Client: The target is bacterial molybdopterin-guanine dinucleotide biosynthesis protein B: MVSTSSSNESNSAPPIICISGFSGSGKTTLIVGLISHLTREGFRVGTIKHDVHGFNIDQPGKDSYRHKEAGASAAIITSPTRFAMVADTDEDRSPESYLPLMSGLDIVVAEGFKRAKLPKIEVFRPETGKGRACENDPYLIAMASNASLDTDVPRFPLDATRQIADFIIDRLKLQKKD

My starting minibinder is: MSIEDLAPVFVIQEDGRIILEVNKADLDPSSPNYKDAMRFIRNGKRFILELIEKNPKIIAEFSLEELQ

The predicted pose of the binder on its target:
Amino acid sequence: MVSTSSSNESNSAPPIICISGFSGSGKTTLIVGLISHLTREGFRVGTIKHDVHGFNIDQPGKDSYRHKEAGASAAIITSPTRFAMVADTDEDRSPESYLPLMSGLDIVVAEGFKRAKLPKIEVFRPETGKGRACENDPYLIAMASNASLDTDVPRFPLDATRQIADFIIDRLKLQKKD
Amino acid sequence: MSIEDLAPVFVIQEDGRIILEVNKADLDPSSPNYKDAMRFIRNGKRFILELIEKNPKIIAEFSLEELQ
Repeated sequence: MVSTSSSNESNSAPPIICISGFSGSGKTTLIVGLISHLTREGFRVGTIKHDVHGFNIDQPGKDSYRHKEAGASAAIITSPTRFAMVADTDEDRSPESYLPLMSGLDIVVAEGFKRAKLPKIEVFRPETGKGRACENDPYLIAMASNASLDTDVPRFPLDATRQIADFIIDRLKLQKKD
Repeated sequence: MSIEDLAPVFVIQEDGRIILEVNKADLDPSSPNYKDAMRFIRNGKRFILELIEKNPKIIAEFSLEELQ
């Protein structure tokens, strides 16, 4: 019998919120502020990033890097400030499928993923000239922007980090820590 | 201050490469984030071992200290 009670079995997926928008919109600045506020409120936070141009934490050929060879690999990579585990997968998976790796955390903040079918907040600056990334998206739940916008969802100024964090807590029904 | 300084990070690259990253300061038992960092690493080790089982050409190398 698999229990359906509130038992805290390991590997349960935490709630997730996407912070989306075009490059230069201020996503990373907002995310840093959100993590800081949520942590201060007692929530344990994880993050997911999507990197479309490739990502290296360290440069190959230094002693801080165990090894990569032709073909598939998994490795531990280290630098003065970071510890990382790297793996090549043989398939592309939806970002939701990785949430169990974040088990034990109270919320995951995802940077990007503007087309995911997940709750999201768009960070928008008209100065980028790229328009709105999530227009007509049924999963959009708020805008972060200093611009005046015609939208059906709440809008917050870009620097309203506490108000945005409180909105996320309420909307995702996050449980406060004592 | 970067995201990686504040929380565990999971990076998904376009070609399916994954990176599980923590701030090295959180691997010190005195860090308030230590338990969460270690849980993230443990879950990552389990995930990588499952990848190797499904695709035997994937090779993982870990030091004995990291297997403790």

Consultant: All structures and binding effects discussed here are computed, not measured.

Client: The first round puts threonine in place of binder Arg17, which has no reliable contacts because the starting design lacks a convincing pose. How does it stack up?

Consultant: Ahead in predicted binding, so it becomes the template, our best design so far. Thr17, on the second strand, only grazes target Lys68 and Val86 to Asp88, which hardly explains the gain.

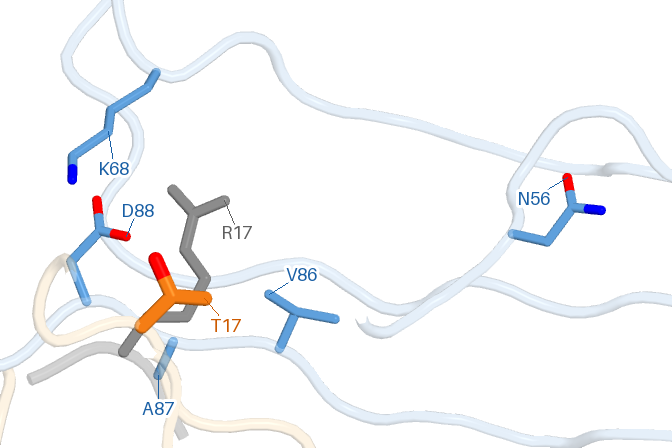
Threonine in place of Arg17 near target Lys68 and Val86 to Asp88, with old side chains gray, new orange and target residues blue. In every panel, a dashed line is a polar contact in that particular model; the text follows the consensus of the predictions, so the two can differ.

Client: Next, arginine in place of both Phe10 and Thr17. On the binder's first strand, Phe10 pairs backbones with target Thr47 and Lys49 and packs against Ile48, Tyr98 and Leu101. Weaker or stronger?

Consultant: Much stronger, the predictions say, and both mutations stay. Arg17 merely restores the starting residue, which points to Arg10. It lies near target Arg82, a like charge, while binder Pro8 loses its pairing with target Thr47. I infer that the strand settles into a different alignment.

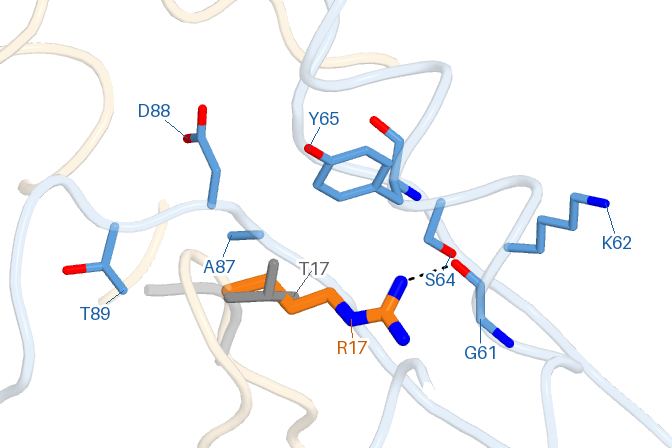
Arginine in place of Thr17, with target Ala87, Asp88 and Thr89.

Client: Now leucine in place of Arg10, alanine in place of Gly16, and tryptophan in place of Leu20 and Phe47. Gly16 and Leu20 pair with target Thr89 and Met85; Leu20 and Phe47 touch target Leu101. Does the binder become less sticky?

Consultant: Yes, far less in the model, with no dependable pose left. The tryptophans may crowd the interface, but no single mutation can be blamed.

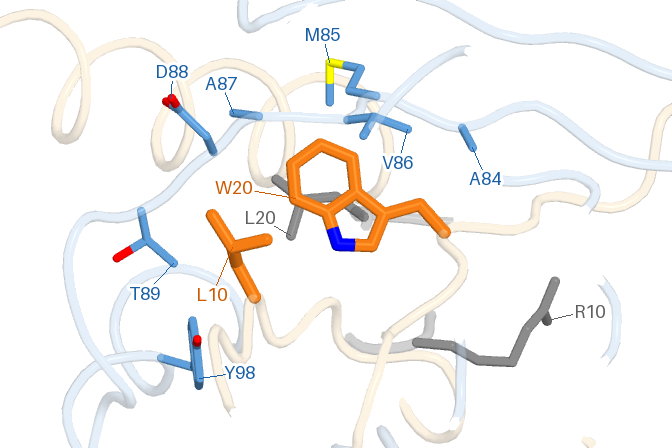
Tryptophan in place of Leu20 and leucine in place of Arg10, overlaid on the template's pose by target Ala84 to Thr89.

Client: Take serine in place of Ala7, which touches target Ile35 and Thr47, and valine in place of Phe40, which rests on target Leu101 and Met102. Tighter or looser?

Consultant: Far looser, by prediction, and the pose again becomes uncertain. Both mutations plausibly give up hydrophobic contact.

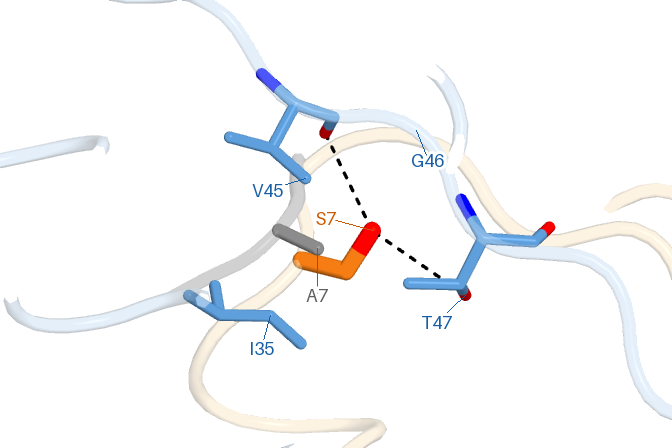
Serine in place of Ala7, with target Ile35 and Val45 to Thr47.

Client: What would you expect from serine in place of Lys24 and tyrosine in place of Asp36? Lys24 hydrogen-bonds to the backbone of target Ser79 and Thr81; Asp36 forms a salt bridge with target Arg44.

Consultant: Expect much weaker binding. No credible pose emerges, perhaps because two polar anchors change at once.

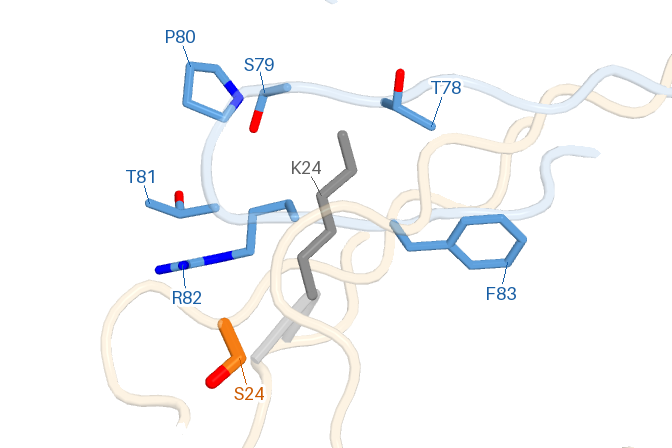
Serine in place of Lys24, overlaid on the template's pose by target Thr78 to Phe83.

Client: How does tryptophan in place of Val22, with leucine in place of Lys57, compare? Val22 pairs and packs with target Phe83; Lys57 has no lasting contact.

Consultant: Far behind, as modelled. Trp22 additionally reaches target Ala84 and Met85, and Leu57 meets Ala74, but binder Ile41 loses target Phe83. The large ring may displace its neighbors.

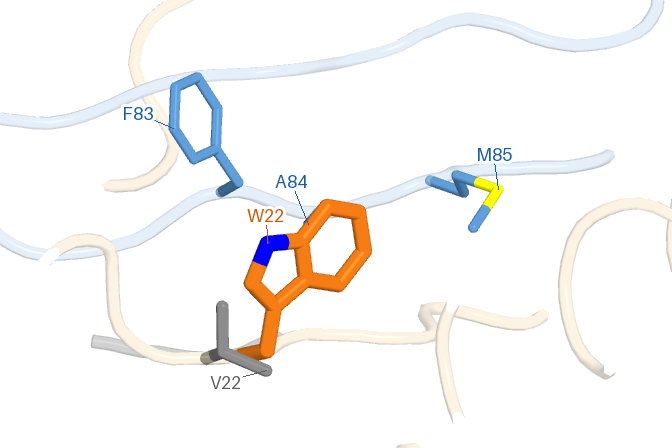
Tryptophan in place of Val22, with target Phe83 to Met85.

Client: Consider aspartate in place of Glu4, valine in place of Ile18, and alanine in place of Leu49 and Glu53. Glu4 touches target Arg82, Ile18 touches Ala87 and Tyr98, and the other two make no stable contact. Weaker or stronger?

Consultant: Stronger, the model suggests, so all four enter the template. Val18 keeps Ile18's contacts, while Asp4 and the alanines hold none. Binder Ile3 now meets target Arg82, and binder Asp5 meets target Val32. That rearrangement may help, but the credit cannot be divided.

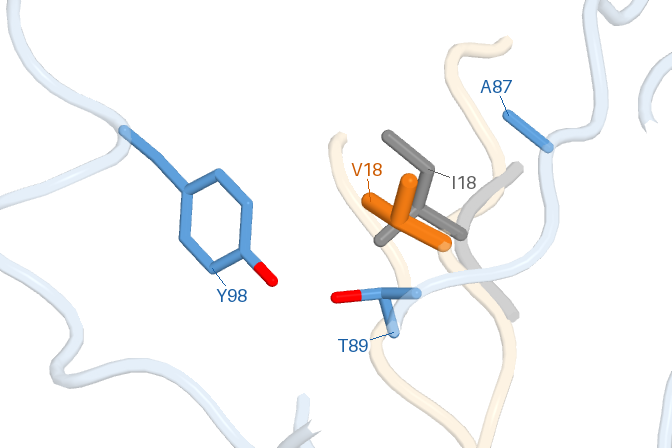
Valine in place of Ile18, with target Ala87, Thr89 and Tyr98.

Client: With glycine in place of that Ile3, and isoleucine in place of Leu27, which lies against target Phe83, is it less sticky?

Consultant: Yes, less sticky by prediction. Ile27 retains its contact while Gly3 has none, so lost packing and a floppier tail are possible causes.

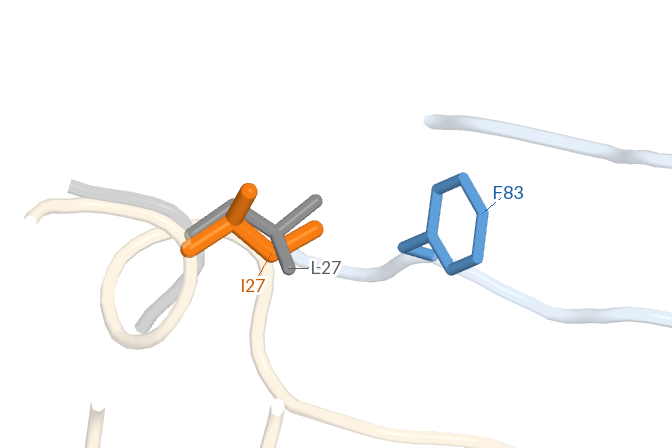
Isoleucine in place of Leu27, with target Phe83.

Client: And alanine alone in place of Val18, which packs on target Ala87 and Tyr98: tighter or looser?

Consultant: Looser, as computed. Ala18 keeps its backbone pairing and touches target Tyr98, but no longer packs against Ala87. A methyl group seems too small for space that valine or isoleucine fills.

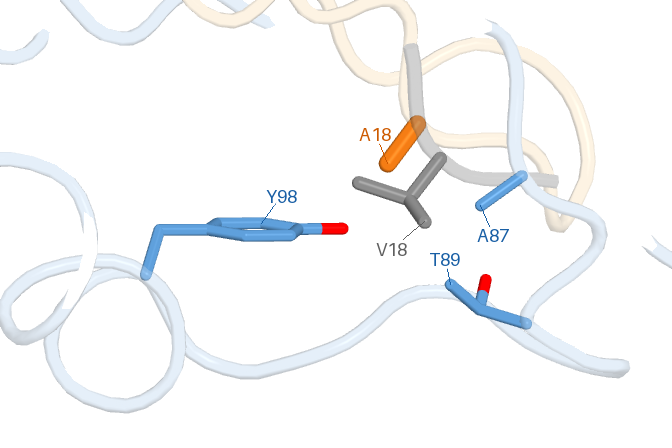
Alanine in place of Val18, with target Ala87 and Tyr98.

Client: What should I expect from tyrosine in place of Asp15, near the like-charged target Asp92, and threonine in place of Asn23, which brushes target Thr81?

Consultant: Expect weaker binding. Tyr15 only skims target Asp51, and Thr23 still brushes Thr81. The binder's N-terminal contacts shift, but the cause is unclear.

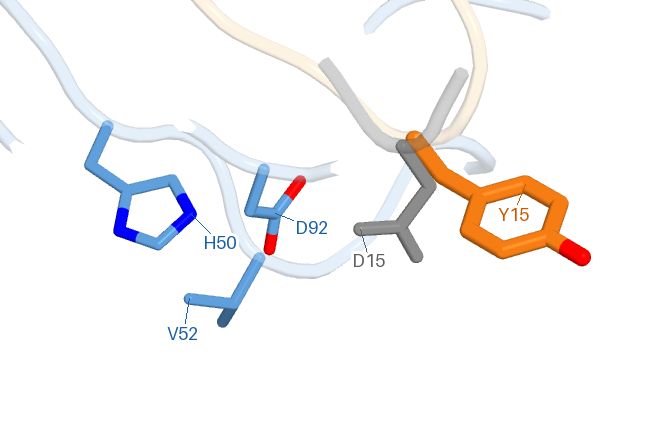
Tyrosine in place of Asp15, with target His50, Val52 and Asp92.

Client: How does valine in place of Pro8, with tyrosine in place of Glu21, stack up? Pro8 grazes target Val45; Glu21 forms a salt bridge with target Arg82.

Consultant: Far behind in the predictions. Val8 gains backbone pairing with target Val45 and Tyr21 reaches Phe55, but the salt bridge disappears. That bridge may matter for offsetting the repulsion between binder Arg10 and target Arg82, though losing proline's rigidity could also hurt.

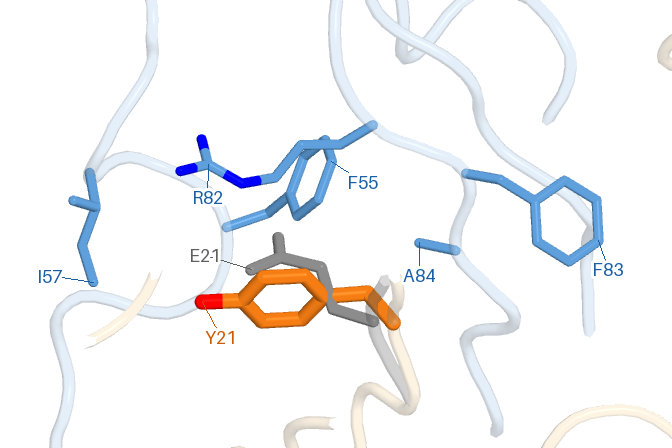
Tyrosine in place of Glu21, with target Phe55, Arg82 and Ala84.

Client: Try histidine in place of both Asp36, the partner of target Arg44, and Asn55, which has no regular contact. Weaker or stronger?

Consultant: Probably neither; predicted binding is about equal, and the template stands. His36 hydrogen-bonds to target Arg44, and His55 to target Asp90. These bonds may compensate for the lost salt bridge.

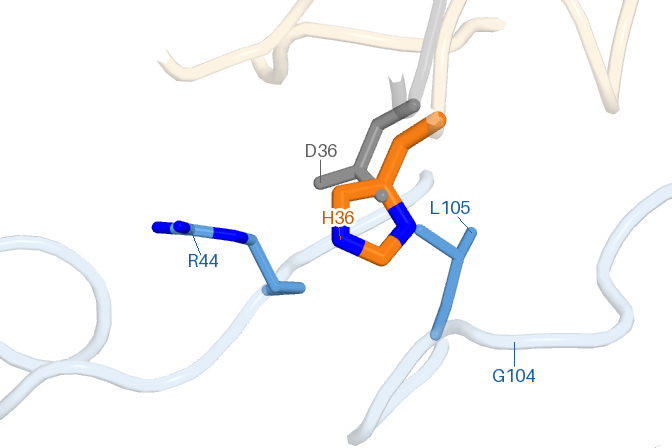
Histidine in place of Asp36, with target Arg44 and Leu105.

Client: Does glutamate in place of Gln13 make it less sticky? Gln13 pairs with target Lys49 and Asp51, and hydrogen-bonds to Tyr98 and the Arg93 backbone.

Consultant: No, about equally sticky in the model, so Gln13 stays. Glu13 keeps those bonds and adds one to target His50, perhaps cancelled out by repulsion from Asp92.

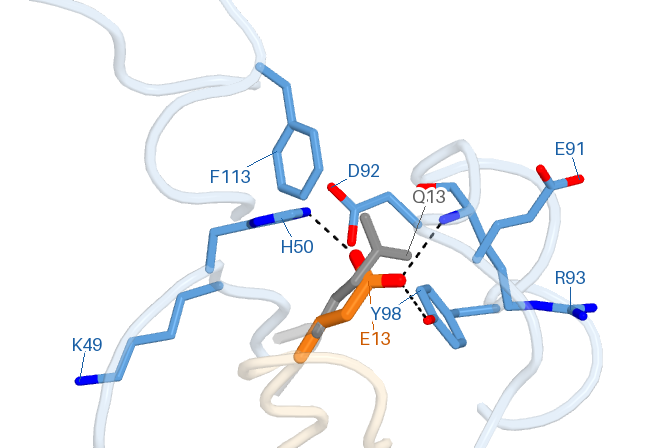
Glutamate in place of Gln13, with target His50, Asp92, Arg93 and Tyr98.

Client: Now leucine in place of Ala7, tyrosine in place of Phe40, phenylalanine in place of Ile52 and arginine in place of Lys57. Ala7 nestles against target Ile35 and Val45 to Thr47, Phe40 against Leu101 and Met102; the others skim target Gly71 to Ser73. Tighter or looser?

Consultant: Much looser, by prediction. Leu7 loses target Val45 and Gly46, Tyr40 keeps its partners, Phe52 meets Ala74, and Arg57 holds nothing. Leucine may be too bulky there, though it is not tested alone.

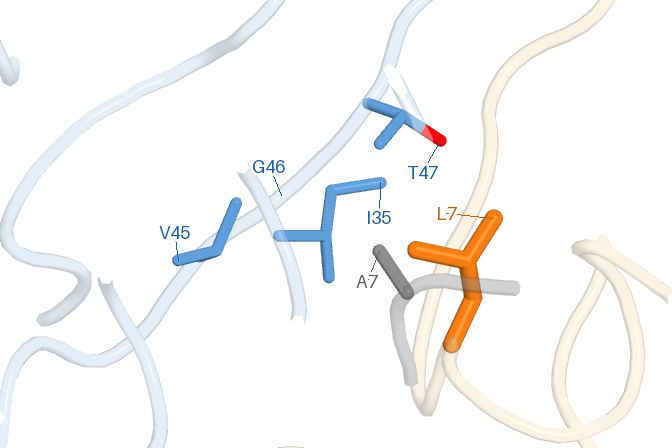
Leucine in place of Ala7, with target Ile35 and Val45 to Thr47.

Client: What would you expect from lysine in place of Glu66, which just reaches target Ile76?

Consultant: Expect roughly unchanged binding, so Glu66 remains. Lys66 makes no sustained contact, suggesting that charge matters little in this loop position.

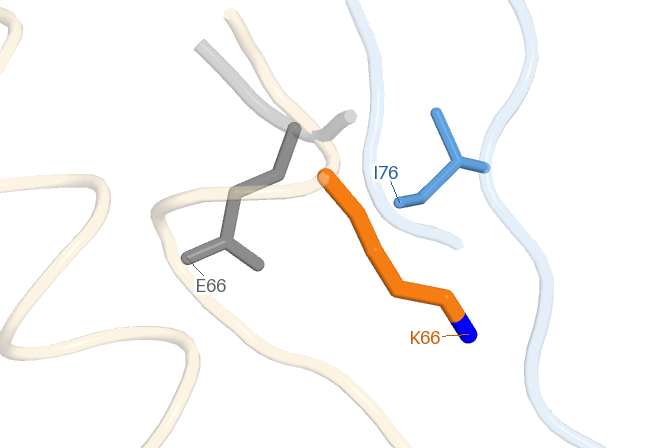
Lysine in place of Glu66, with target Ile76.

Client: How does methionine in place of Ile19, with phenylalanine in place of Leu51, compare? Ile19 packs against target Phe55 and Val86; Leu51 lightly touches target Ala87 to Thr89 and Arg93.

Consultant: Roughly level, as predicted, so neither is kept. Met19 adds target Ala84 and Phe51 packs on Thr89, while binder Phe47 loses target Arg93, possibly an even trade.

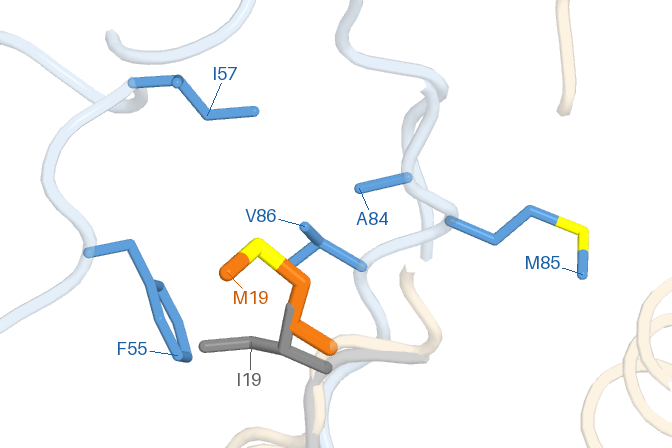
Methionine in place of Ile19, with target Phe55, Ala84 and Val86.

Client: Which design comes out best?

Consultant: The template from round seven, carrying Asp4, Arg10, Val18, Ala49 and Ala53. It has a confident modelled interface and is predicted to bind far better than the start: MSIDDLAPVRVIQEDGRVILEVNKADLDPSSPNYKDAMRFIRNGKRFIAELIAKNPKIIAEFSLEELQ

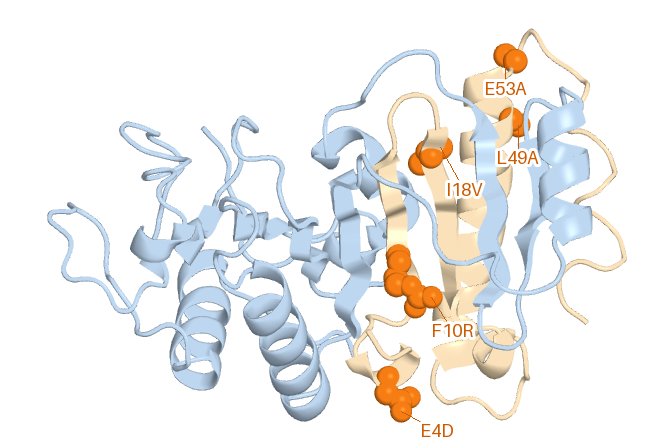
The final complex, with the target pale blue, the binder pale orange and side chains differing from the start as orange spheres.

Client: What does this target want from a binder?

Consultant: The predictions favor two strands pairing with its backbone: binder Val9, Val11 and Gln13 along target Thr47 to Asp51, and binder Val18, Leu20 and Val22 along target Phe83 to Ala87. Binder Val11, Leu20, Phe40 and Phe47 supply hydrophobic cover for target Tyr98, Leu101 and Met102.

On the binder, they favor arginine over phenylalanine at 10, a branched hydrophobic residue at 18, and glutamine or glutamate at 13. Evidence from combined mutations also supports keeping Ile3, a small Ala7, Glu21 facing target Arg82, Lys24, and a polar partner for target Arg44 at 36. Avoid alanine at 18, and be wary of tryptophan at 20, 22 or 47: added bulk and extra contacts do not guarantee better predicted binding.